# Reading a minibinder interface on S-adenosylmethionine decarboxylase

The target is S-adenosylmethionine decarboxylase from Actinomyces, possibly a single domain of it: MQPASICSVGFRLSGAQRDTLDDLEAIERALRRVADAAALTPVASVHHRFQPQGISAVLVLAESHIAIHTWPEERTAHVTLTSCRDLPADTIVSVSRLLKGDLGAGTVVSGTVVV

The starting design is a 78-residue minibinder: QNLSGLSEEEQAFQIFAKMDQIVILFGLAASEESSREEKKESIRVGRELLEEIKDFLPPYVVESFRKDLDASAERVNQ

In silico complex, binder last:
């Protein structure tokens, strides 16, 4: 039996709503909905605002994190969901759907790295 | 860490992972529950991470991180 692996899923969002990508409350709400969909429990949140625009936000979980980095000028964002165990494929689909809706994105592309 | 030997996809994951860590370290450096020494270490590690990825980020992002790391260091070192 192989030991547990660390799984990191990246989501690249394109065509997202500029105002939403610079709206910290919307960003934080989206991250909490991702945590709920993945059955993960947040313990803290942190963020950094860029000038003239853009947000990096991290929702800290007990043994992992969910992060987003936004570029409103490009209408893009990158979301990383890191877990100490494999994430089910249907969870990845649900998270993609949530992010697309919450950020108003035209496209969401995901990729997984297992280490 | 050496990013130059990685595929584009692996490189992007490492860059974003290090950005994530810098943001978490800002939170630790600002926390009332962190000791002065823990805050200093968080800032030191944050600067190391930024140096590792700065050439892969837009200049305004690098400058914003650097400005806030410097401001945090000034507050802790008073």
């Amino acid at each position: 039996m192989q030991p547990a692996s660390i799984c990191s899923v990246g989501f690249r969002l394109s065509g997202a709503q500029r105002d939403t990508l610079d709206d910290l409350e919307a960003i934080e709400r989206a991250l909490r909905r991702v945590a709920d969909a993945a059955a993960l429990t947040p313990v803290a949140s942190v963020h950094h605002r860029f000038q003239p625009q853009g947000i990096s936000a991290v929702l800290v979980l007990a043994e992992s994190h969910i992060a987003i980095h936004t570029w409103p000028e490009e209408r893009t964002a990158h979301v990383t969901l890191t877990s100490c165990r494999d994430l089910p494929a249907d969870t990845i689909v649900s998270v993609s759907r949530l992010l697309k809706g919450d950020l108003g994105a035209g496209t969401v592309v995901s990729g997984t790295v297992v280490v | 860490q050496n990013l130059s030997g990685l595929s584009e996809e692996e490189q992007a994951f490492q860059i974003f992972a290090k950005m994530d860590q810098i943001v978490i370290l800002f939170g630790l450096a600002a926390s009332e529950e962190s000791s002065r020494e823990e805050k200093k270490e968080s800032i030191r590690v944050g600067r190391e991470l930024l140096e590792e990825i700065k050439d892969f980020l837009p200049p305004y992002v690098v400058e914003s991180f650097r400005k806030d790391l410097d401001a945090s260091a000034e507050r802790v070192n008073q």

The site is mostly a sheet surface, where the target's Val46, Val58 and Ala67 lie among His48, His65, His69, Trp71 and His78. Beside it is a loop running from Phe50 to Gln53. The binder lays helix 1 across the sheet and helix 3 against the target's His48 and that loop.

All structures and outcomes here are computed by structure prediction, not measured in an assay. Each variant is built on the current lead, the best design so far, and compared with it.

## 1. Positions 12 and 20

With alanine 12 to glutamate and aspartate 20 to threonine, the predicted bond with the target is stronger than in the starting design. In helix 1, Glu12 forms a salt bridge to the target's Arg12, where alanine had no steady contact. Thr20 gives up the target's His65, keeps the hydrogen bond to His69 and adds contact with Val58, which plausibly suits its methyl group. The backbone of binder Phe16 also gains a hydrogen bond to His69. Either mutation could be responsible, and both carry forward.

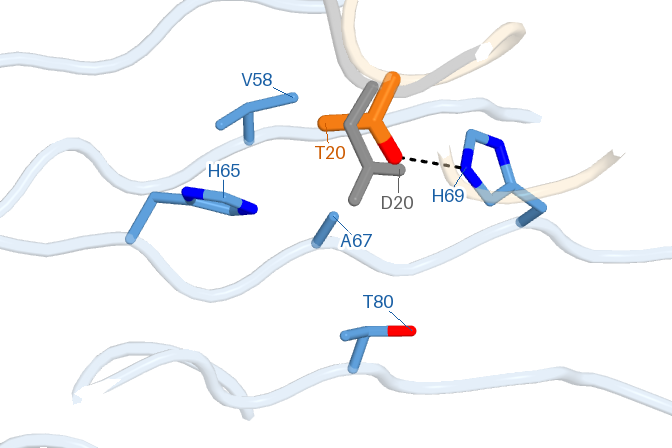
Aspartate 20 to threonine near the target's Val58, His65 and His69, with the old side chain gray, the new one orange and target residues blue. The close-ups each come from a single predicted structure, whose polar contacts are dashed; a bond that most other predictions lack is treated as absent in the text.

## 2. Positions 23 and 65

Under valine 23 to alanine and phenylalanine 65 to asparagine, interaction with the target is predicted to be strongly disfavoured. Val23 sits against the target's Val46, His47 and Val58, whereas alanine only grazes the sheet. In helix 3, Asn65 keeps the target's Phe50 but loses His48. Lost nonpolar surface probably outweighs new contacts along the target's loop, and the lead stands.

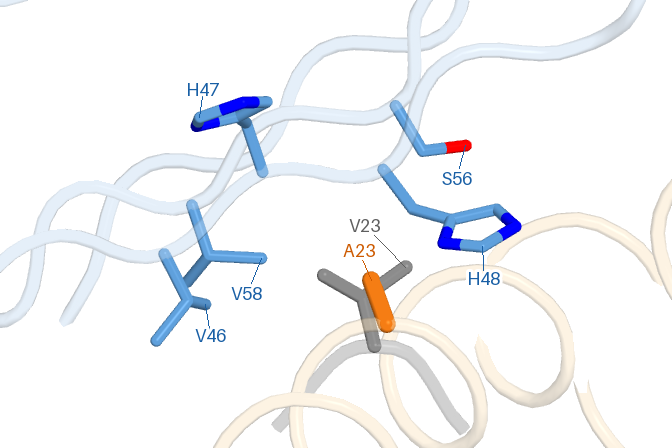
Valine 23 to alanine beside the target's Val46, His47 and Val58.

## 3. Positions 12 and 13

Computed scoring of glutamate 12 to asparagine with phenylalanine 13 to tyrosine places the variant about level with the current lead. Asn12 loses the salt bridge, while Tyr13 meets the target's Ser8 as phenylalanine does. The bridge therefore seems dispensable, unless tyrosine compensates. Neither mutation is kept.

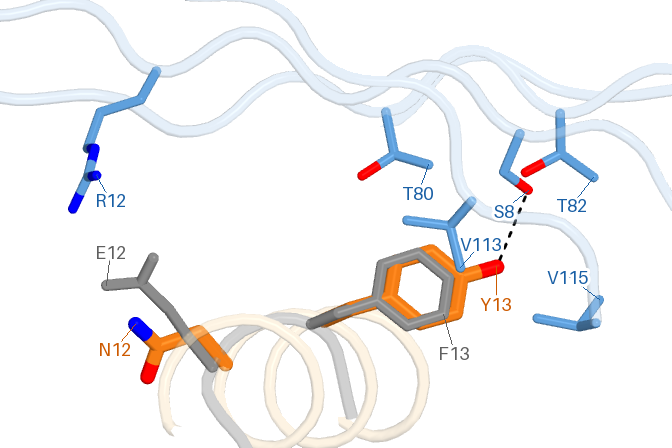
Phenylalanine 13 to tyrosine and glutamate 12 to asparagine near the target's Ser8 and Arg12.

## 4. Position 19

There is reason to expect that methionine 19 to serine makes binding much weaker. From helix 1, methionine reaches the rings of the target's His69 and Trp71, but serine only brushes His69. This lone mutation suggests that a long nonpolar side chain is needed to fill the space, so Met19 stays.

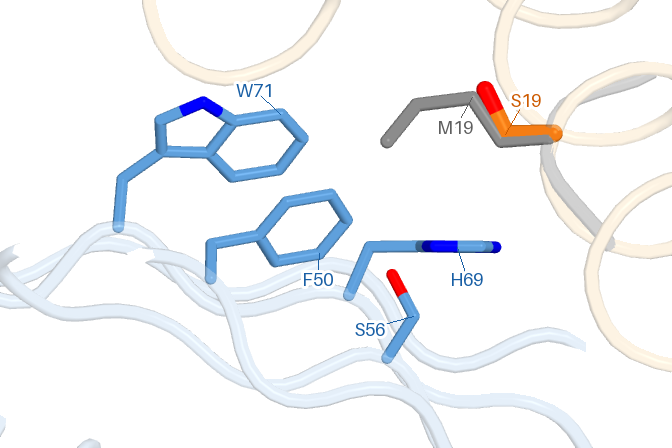
Methionine 19 to serine near the target's His69 and Trp71.

## 5. Position 61

In the valine 61 to lysine variant, the modelled bond with the target is stronger than in the current lead. Valine, in helix 3, contacts just the target's Phe50. Lysine retains that, extends to Trp71 and hydrogen-bonds to the backbone of Thr70. Its hydrocarbon stem and polar tip seem well matched to aromatic rings with an exposed backbone nearby. Lys61 joins the lead.

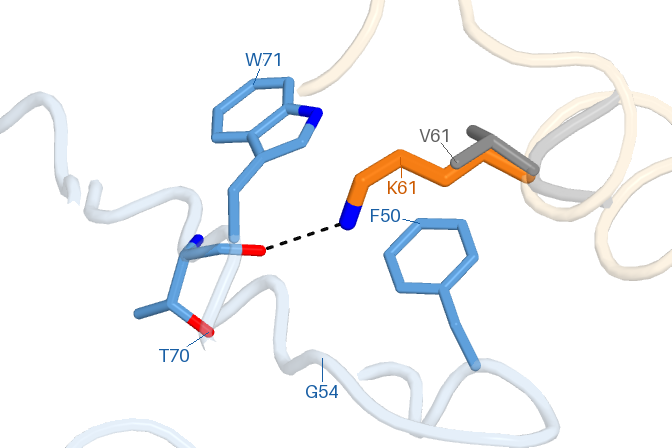
Valine 61 to lysine with the target's Phe50, Thr70 and Trp71.

## 6. Positions 16, 24, 68 and 72

Under phenylalanine 16 to aspartate, isoleucine 24 to leucine, aspartate 68 to asparagine and serine 72 to leucine, interaction is predicted to be favoured. Asp16 trades contact with the target's Trp71 for a hydrogen bond to His78, which binder Glu12 now also touches. Leu24 keeps the target's Val58, and Asn68 stays against His48 without aspartate's hydrogen bond. Position 72 has no steady contact before or after. No single mutation can be credited, and all four carry forward.

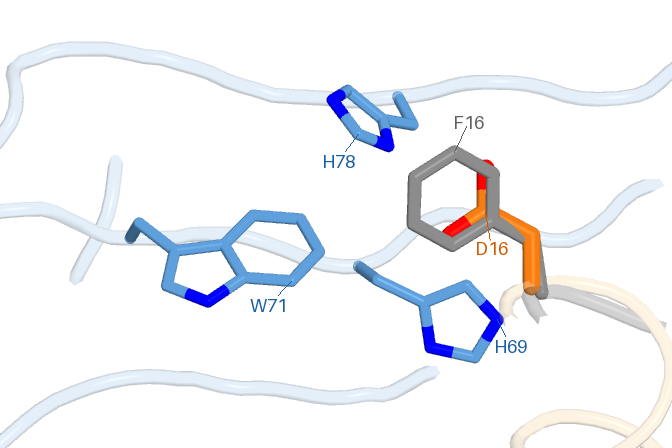
Phenylalanine 16 to aspartate among the target's His69, Trp71 and His78.

## 7. Position 19

Computed scoring of methionine 19 to lysine places it below the current lead. Lysine still meets the target's His69 but loses Trp71, as does binder Lys61, although binder Tyr60 picks up the target's Gln51. Length alone is apparently insufficient: a charged tip probably fits poorly among these rings. Met19 remains.

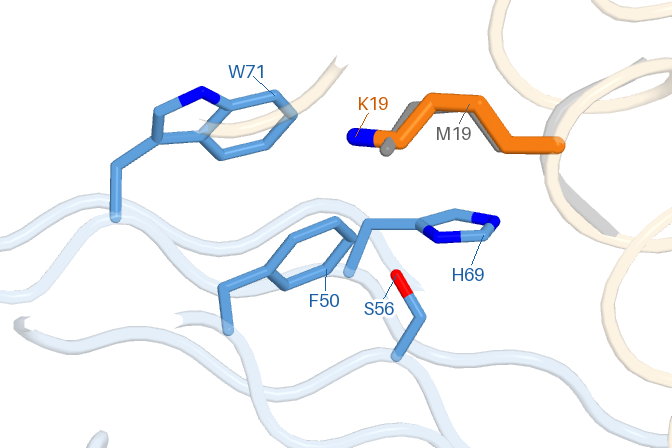
Methionine 19 to lysine beside the target's His69 and Trp71.

## 8. Position 24

There is reason to expect that leucine 24 to glutamine makes binding neither appreciably stronger nor weaker. Both side chains rest against the target's Val58, so this helix 1 position seems to tolerate a polar end. The lead keeps leucine.

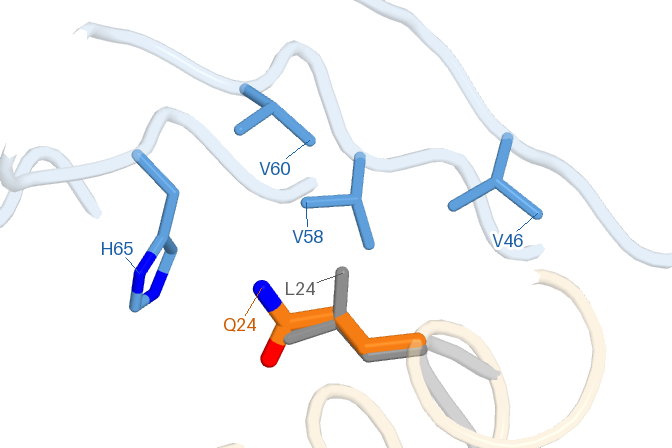
Leucine 24 to glutamine near the target's Val58 and Val60.

## 9. Position 48

In the glutamate 48 to glutamine variant, the predicted bond is about as strong as in the current lead. Neither residue at this position in binder helix 2 contacts the target steadily, which probably explains why removing the charge matters little. Glu48 stays.

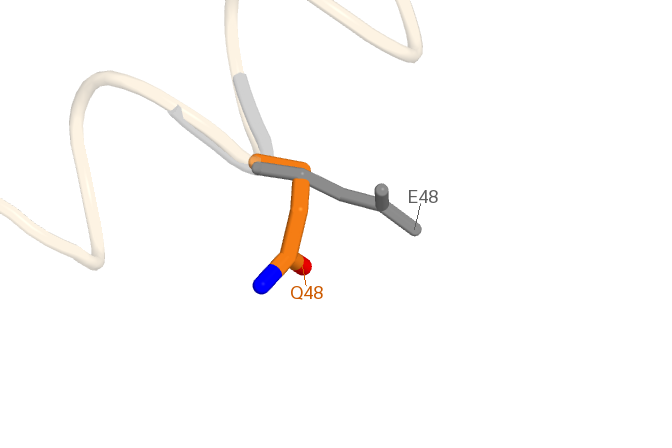
Glutamate 48 to glutamine, with no target residue close enough to draw.

## 10. Position 16

Under aspartate 16 to threonine, the modelled interaction is essentially unaffected. Threonine keeps the backbone hydrogen bond to the target's His69 and still touches His69 and His78. The hydrogen bond to His78 now comes from binder Glu12 instead. A negative charge at 16 thus appears optional, though the lead retains Asp16.

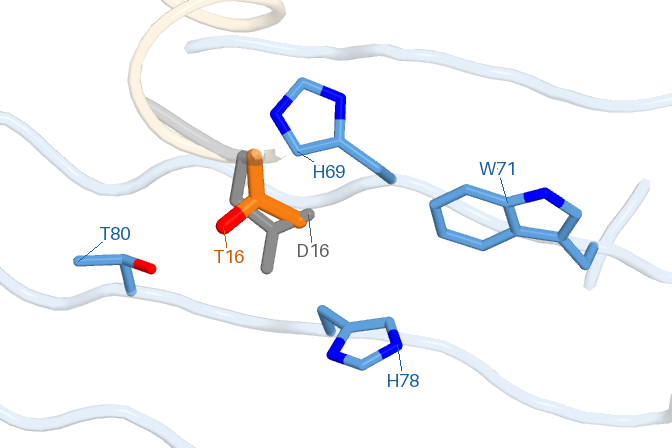
Aspartate 16 to threonine near the target's His69 and His78.

## 11. Positions 61 and 64

Computed scoring of lysine 61 to tyrosine with serine 64 to glutamate places the variant far below the current lead. Tyr61 reproduces lysine's contacts with the target's Phe50, Trp71 and Thr70. Glu64 keeps Phe50 and reaches Gln51, but lacks the hydrogen bond that serine makes to His48 in the lead. That points tentatively to position 64, though tyrosine's bulk may also cost something. Both are dropped.

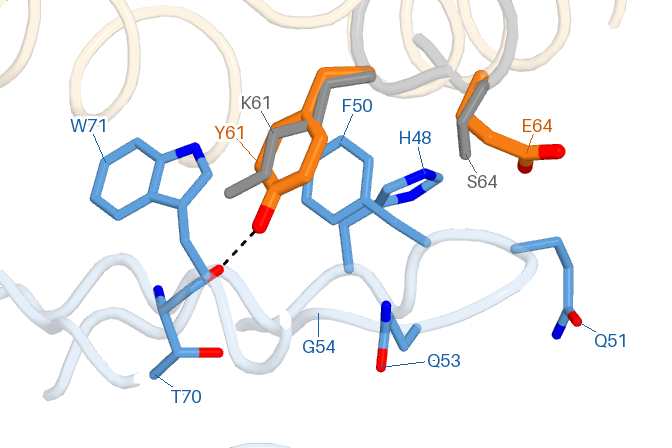
Lysine 61 to tyrosine and serine 64 to glutamate around the target's His48, Phe50 and Trp71.

## 12. Positions 12, 13, 20 and 61

There is reason to expect that glutamate 12 to aspartate, phenylalanine 13 to methionine, threonine 20 to alanine and lysine 61 to glutamate together make binding much weaker. The shorter Asp12 scarcely reaches the target's Arg12, while Met13 adds Val113 and Val115. Ala20 loses the hydrogen bond to the target's His69 and only skims the sheet. Glu61 exchanges the target's Phe50 and Thr70 for a hydrogen bond to His78.

The whole binder shifts, and its Asp16 leaves the target's His69 for Thr80. The cause cannot be assigned to one mutation, and none is kept.

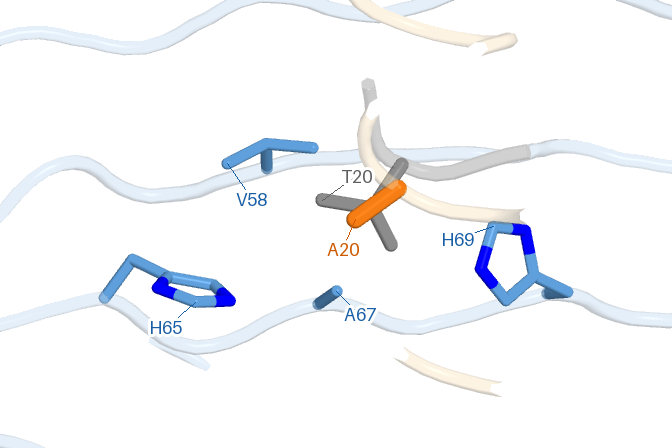
Threonine 20 to alanine over the target's Val58, Ala67 and His69.

## 13. Positions 12 and 20

With glutamate 12 to glutamine and threonine 20 to tyrosine, the predicted bond is weaker than in the current lead. Gln12 touches the target's Arg12 without a salt bridge. Tyr20 covers Val58 and Ala67 but loses the hydrogen bond to His69. Binder Met19 and Val23 also lose the target's Trp71 and Val58, respectively, suggesting that the large ring props helix 1 away from the sheet. The lead is unchanged.

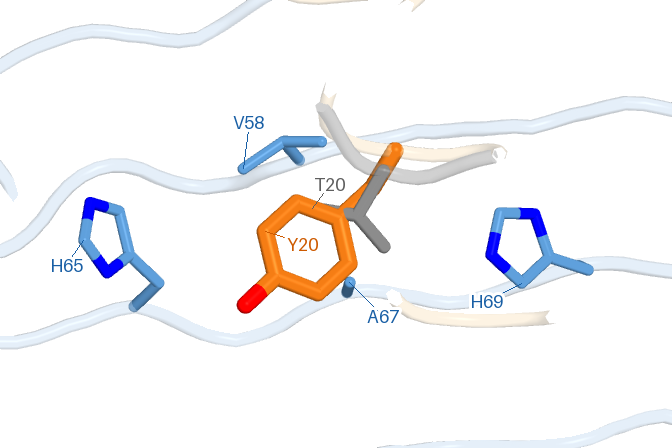
Threonine 20 to tyrosine with the target's Val58, Ala67 and His69.

## 14. Positions 16 and 64

Under aspartate 16 to tyrosine and serine 64 to tryptophan, interaction is predicted to be strongly disfavoured. Tyr16 preserves aspartate's contacts and adds the target's Trp71. Trp64 meets the target's Phe50 and Gln51, hydrogen-bonding to the latter's backbone, but abandons His48. The added contacts do not explain the decline. As in variant 11, enlarging Ser64 is a suspect, though never tested alone. Neither mutation is kept.

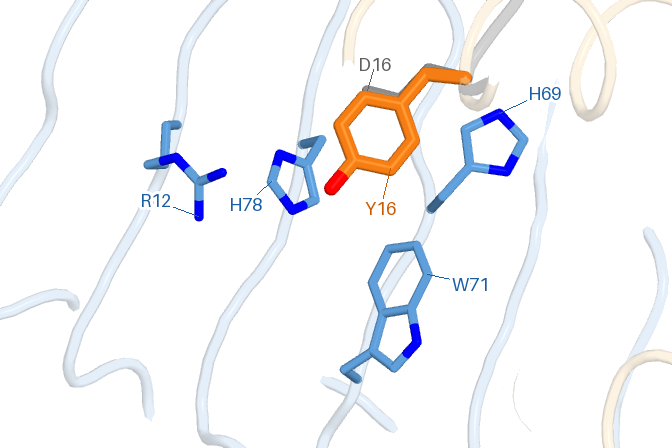
Aspartate 16 to tyrosine among the target's His69, Trp71 and His78.

## 15. Positions 12 and 24

Computed scoring of glutamate 12 to glutamine with leucine 24 to valine places the variant about level with the current lead. Gln12 replaces the salt bridge with a hydrogen bond to the target's His78, and Val24 still touches Val58. Since Gln12 is tolerated here, Tyr20 is the likelier cause of the decline in variant 13. The lead stands.

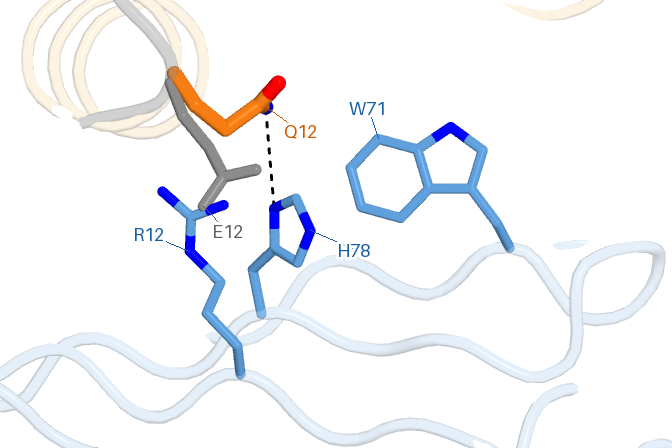
Glutamate 12 to glutamine near the target's Arg12 and His78.

## 16. Positions 16, 23, 61 and 65

There is reason to expect that aspartate 16 to glutamate, valine 23 to alanine, lysine 61 to leucine and phenylalanine 65 to leucine together make binding much weaker. The prediction finds no reliable placement for the binder, so new contacts cannot be read. The replaced residues touch the target from Val46 and Phe50 across to His78, and disturbing both helices at once may remove too much support. All four are dropped.

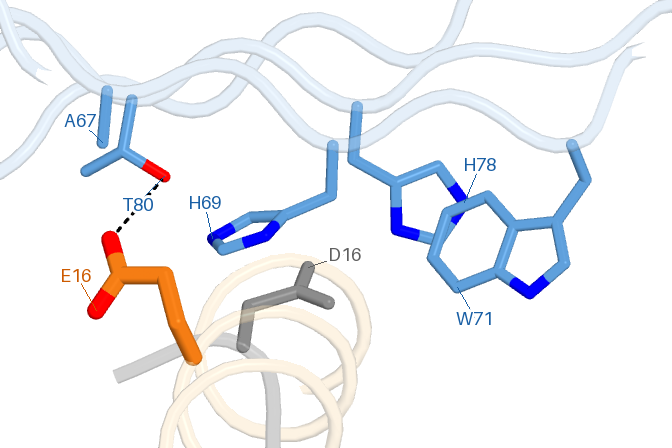
Aspartate 16 to glutamate near the target's His69, Trp71 and His78.

## The resulting design

The best design is variant 6, which also carries the mutations of variants 1 and 5: QNLSGLSEEEQEFQIDAKMTQIVLLFGLAASEESSREEKKESIRVGRELLEEIKDFLPPYKVESFRKNLDALAERVNQ

Its predicted interface is confident and ranks far above that of the starting design.

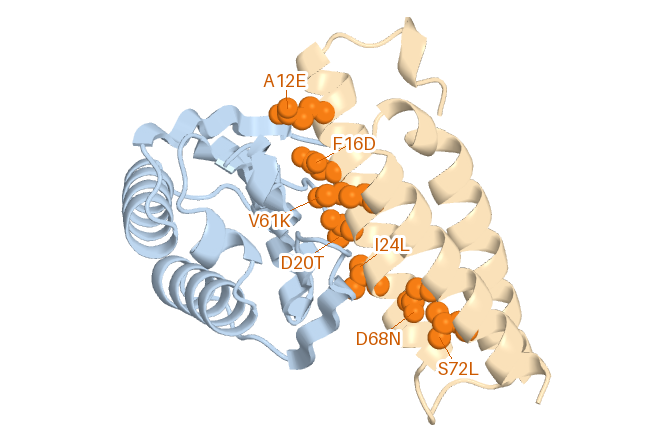
The final complex, with the target pale blue, the binder pale orange and side chains that differ from the start as orange spheres.

## What this target wants

The clearest predictions favor a long, nonpolar methionine at binder position 19 against the target's His69 and Trp71, and lysine over valine at 61, spanning Phe50 and Trp71 to reach the Thr70 backbone.

Evidence from combined mutations is less certain. It favors a compact threonine at 20 and a small serine at 64, hydrogen-bonding to the target's His69 and His48, respectively. It also favors keeping binder Val23 on the sheet's valines and binder Phe65 against the target's His48 and Phe50.

Other binder positions appear more forgiving: 16 accepts aspartate or threonine, 12 accepts glutamate, glutamine or asparagine, and 24 accepts leucine, valine or glutamine. The predictions argue against shortening or charging position 19 and, more tentatively, against trimming 20, 23 or 65 or adding bulk at 20 or 64.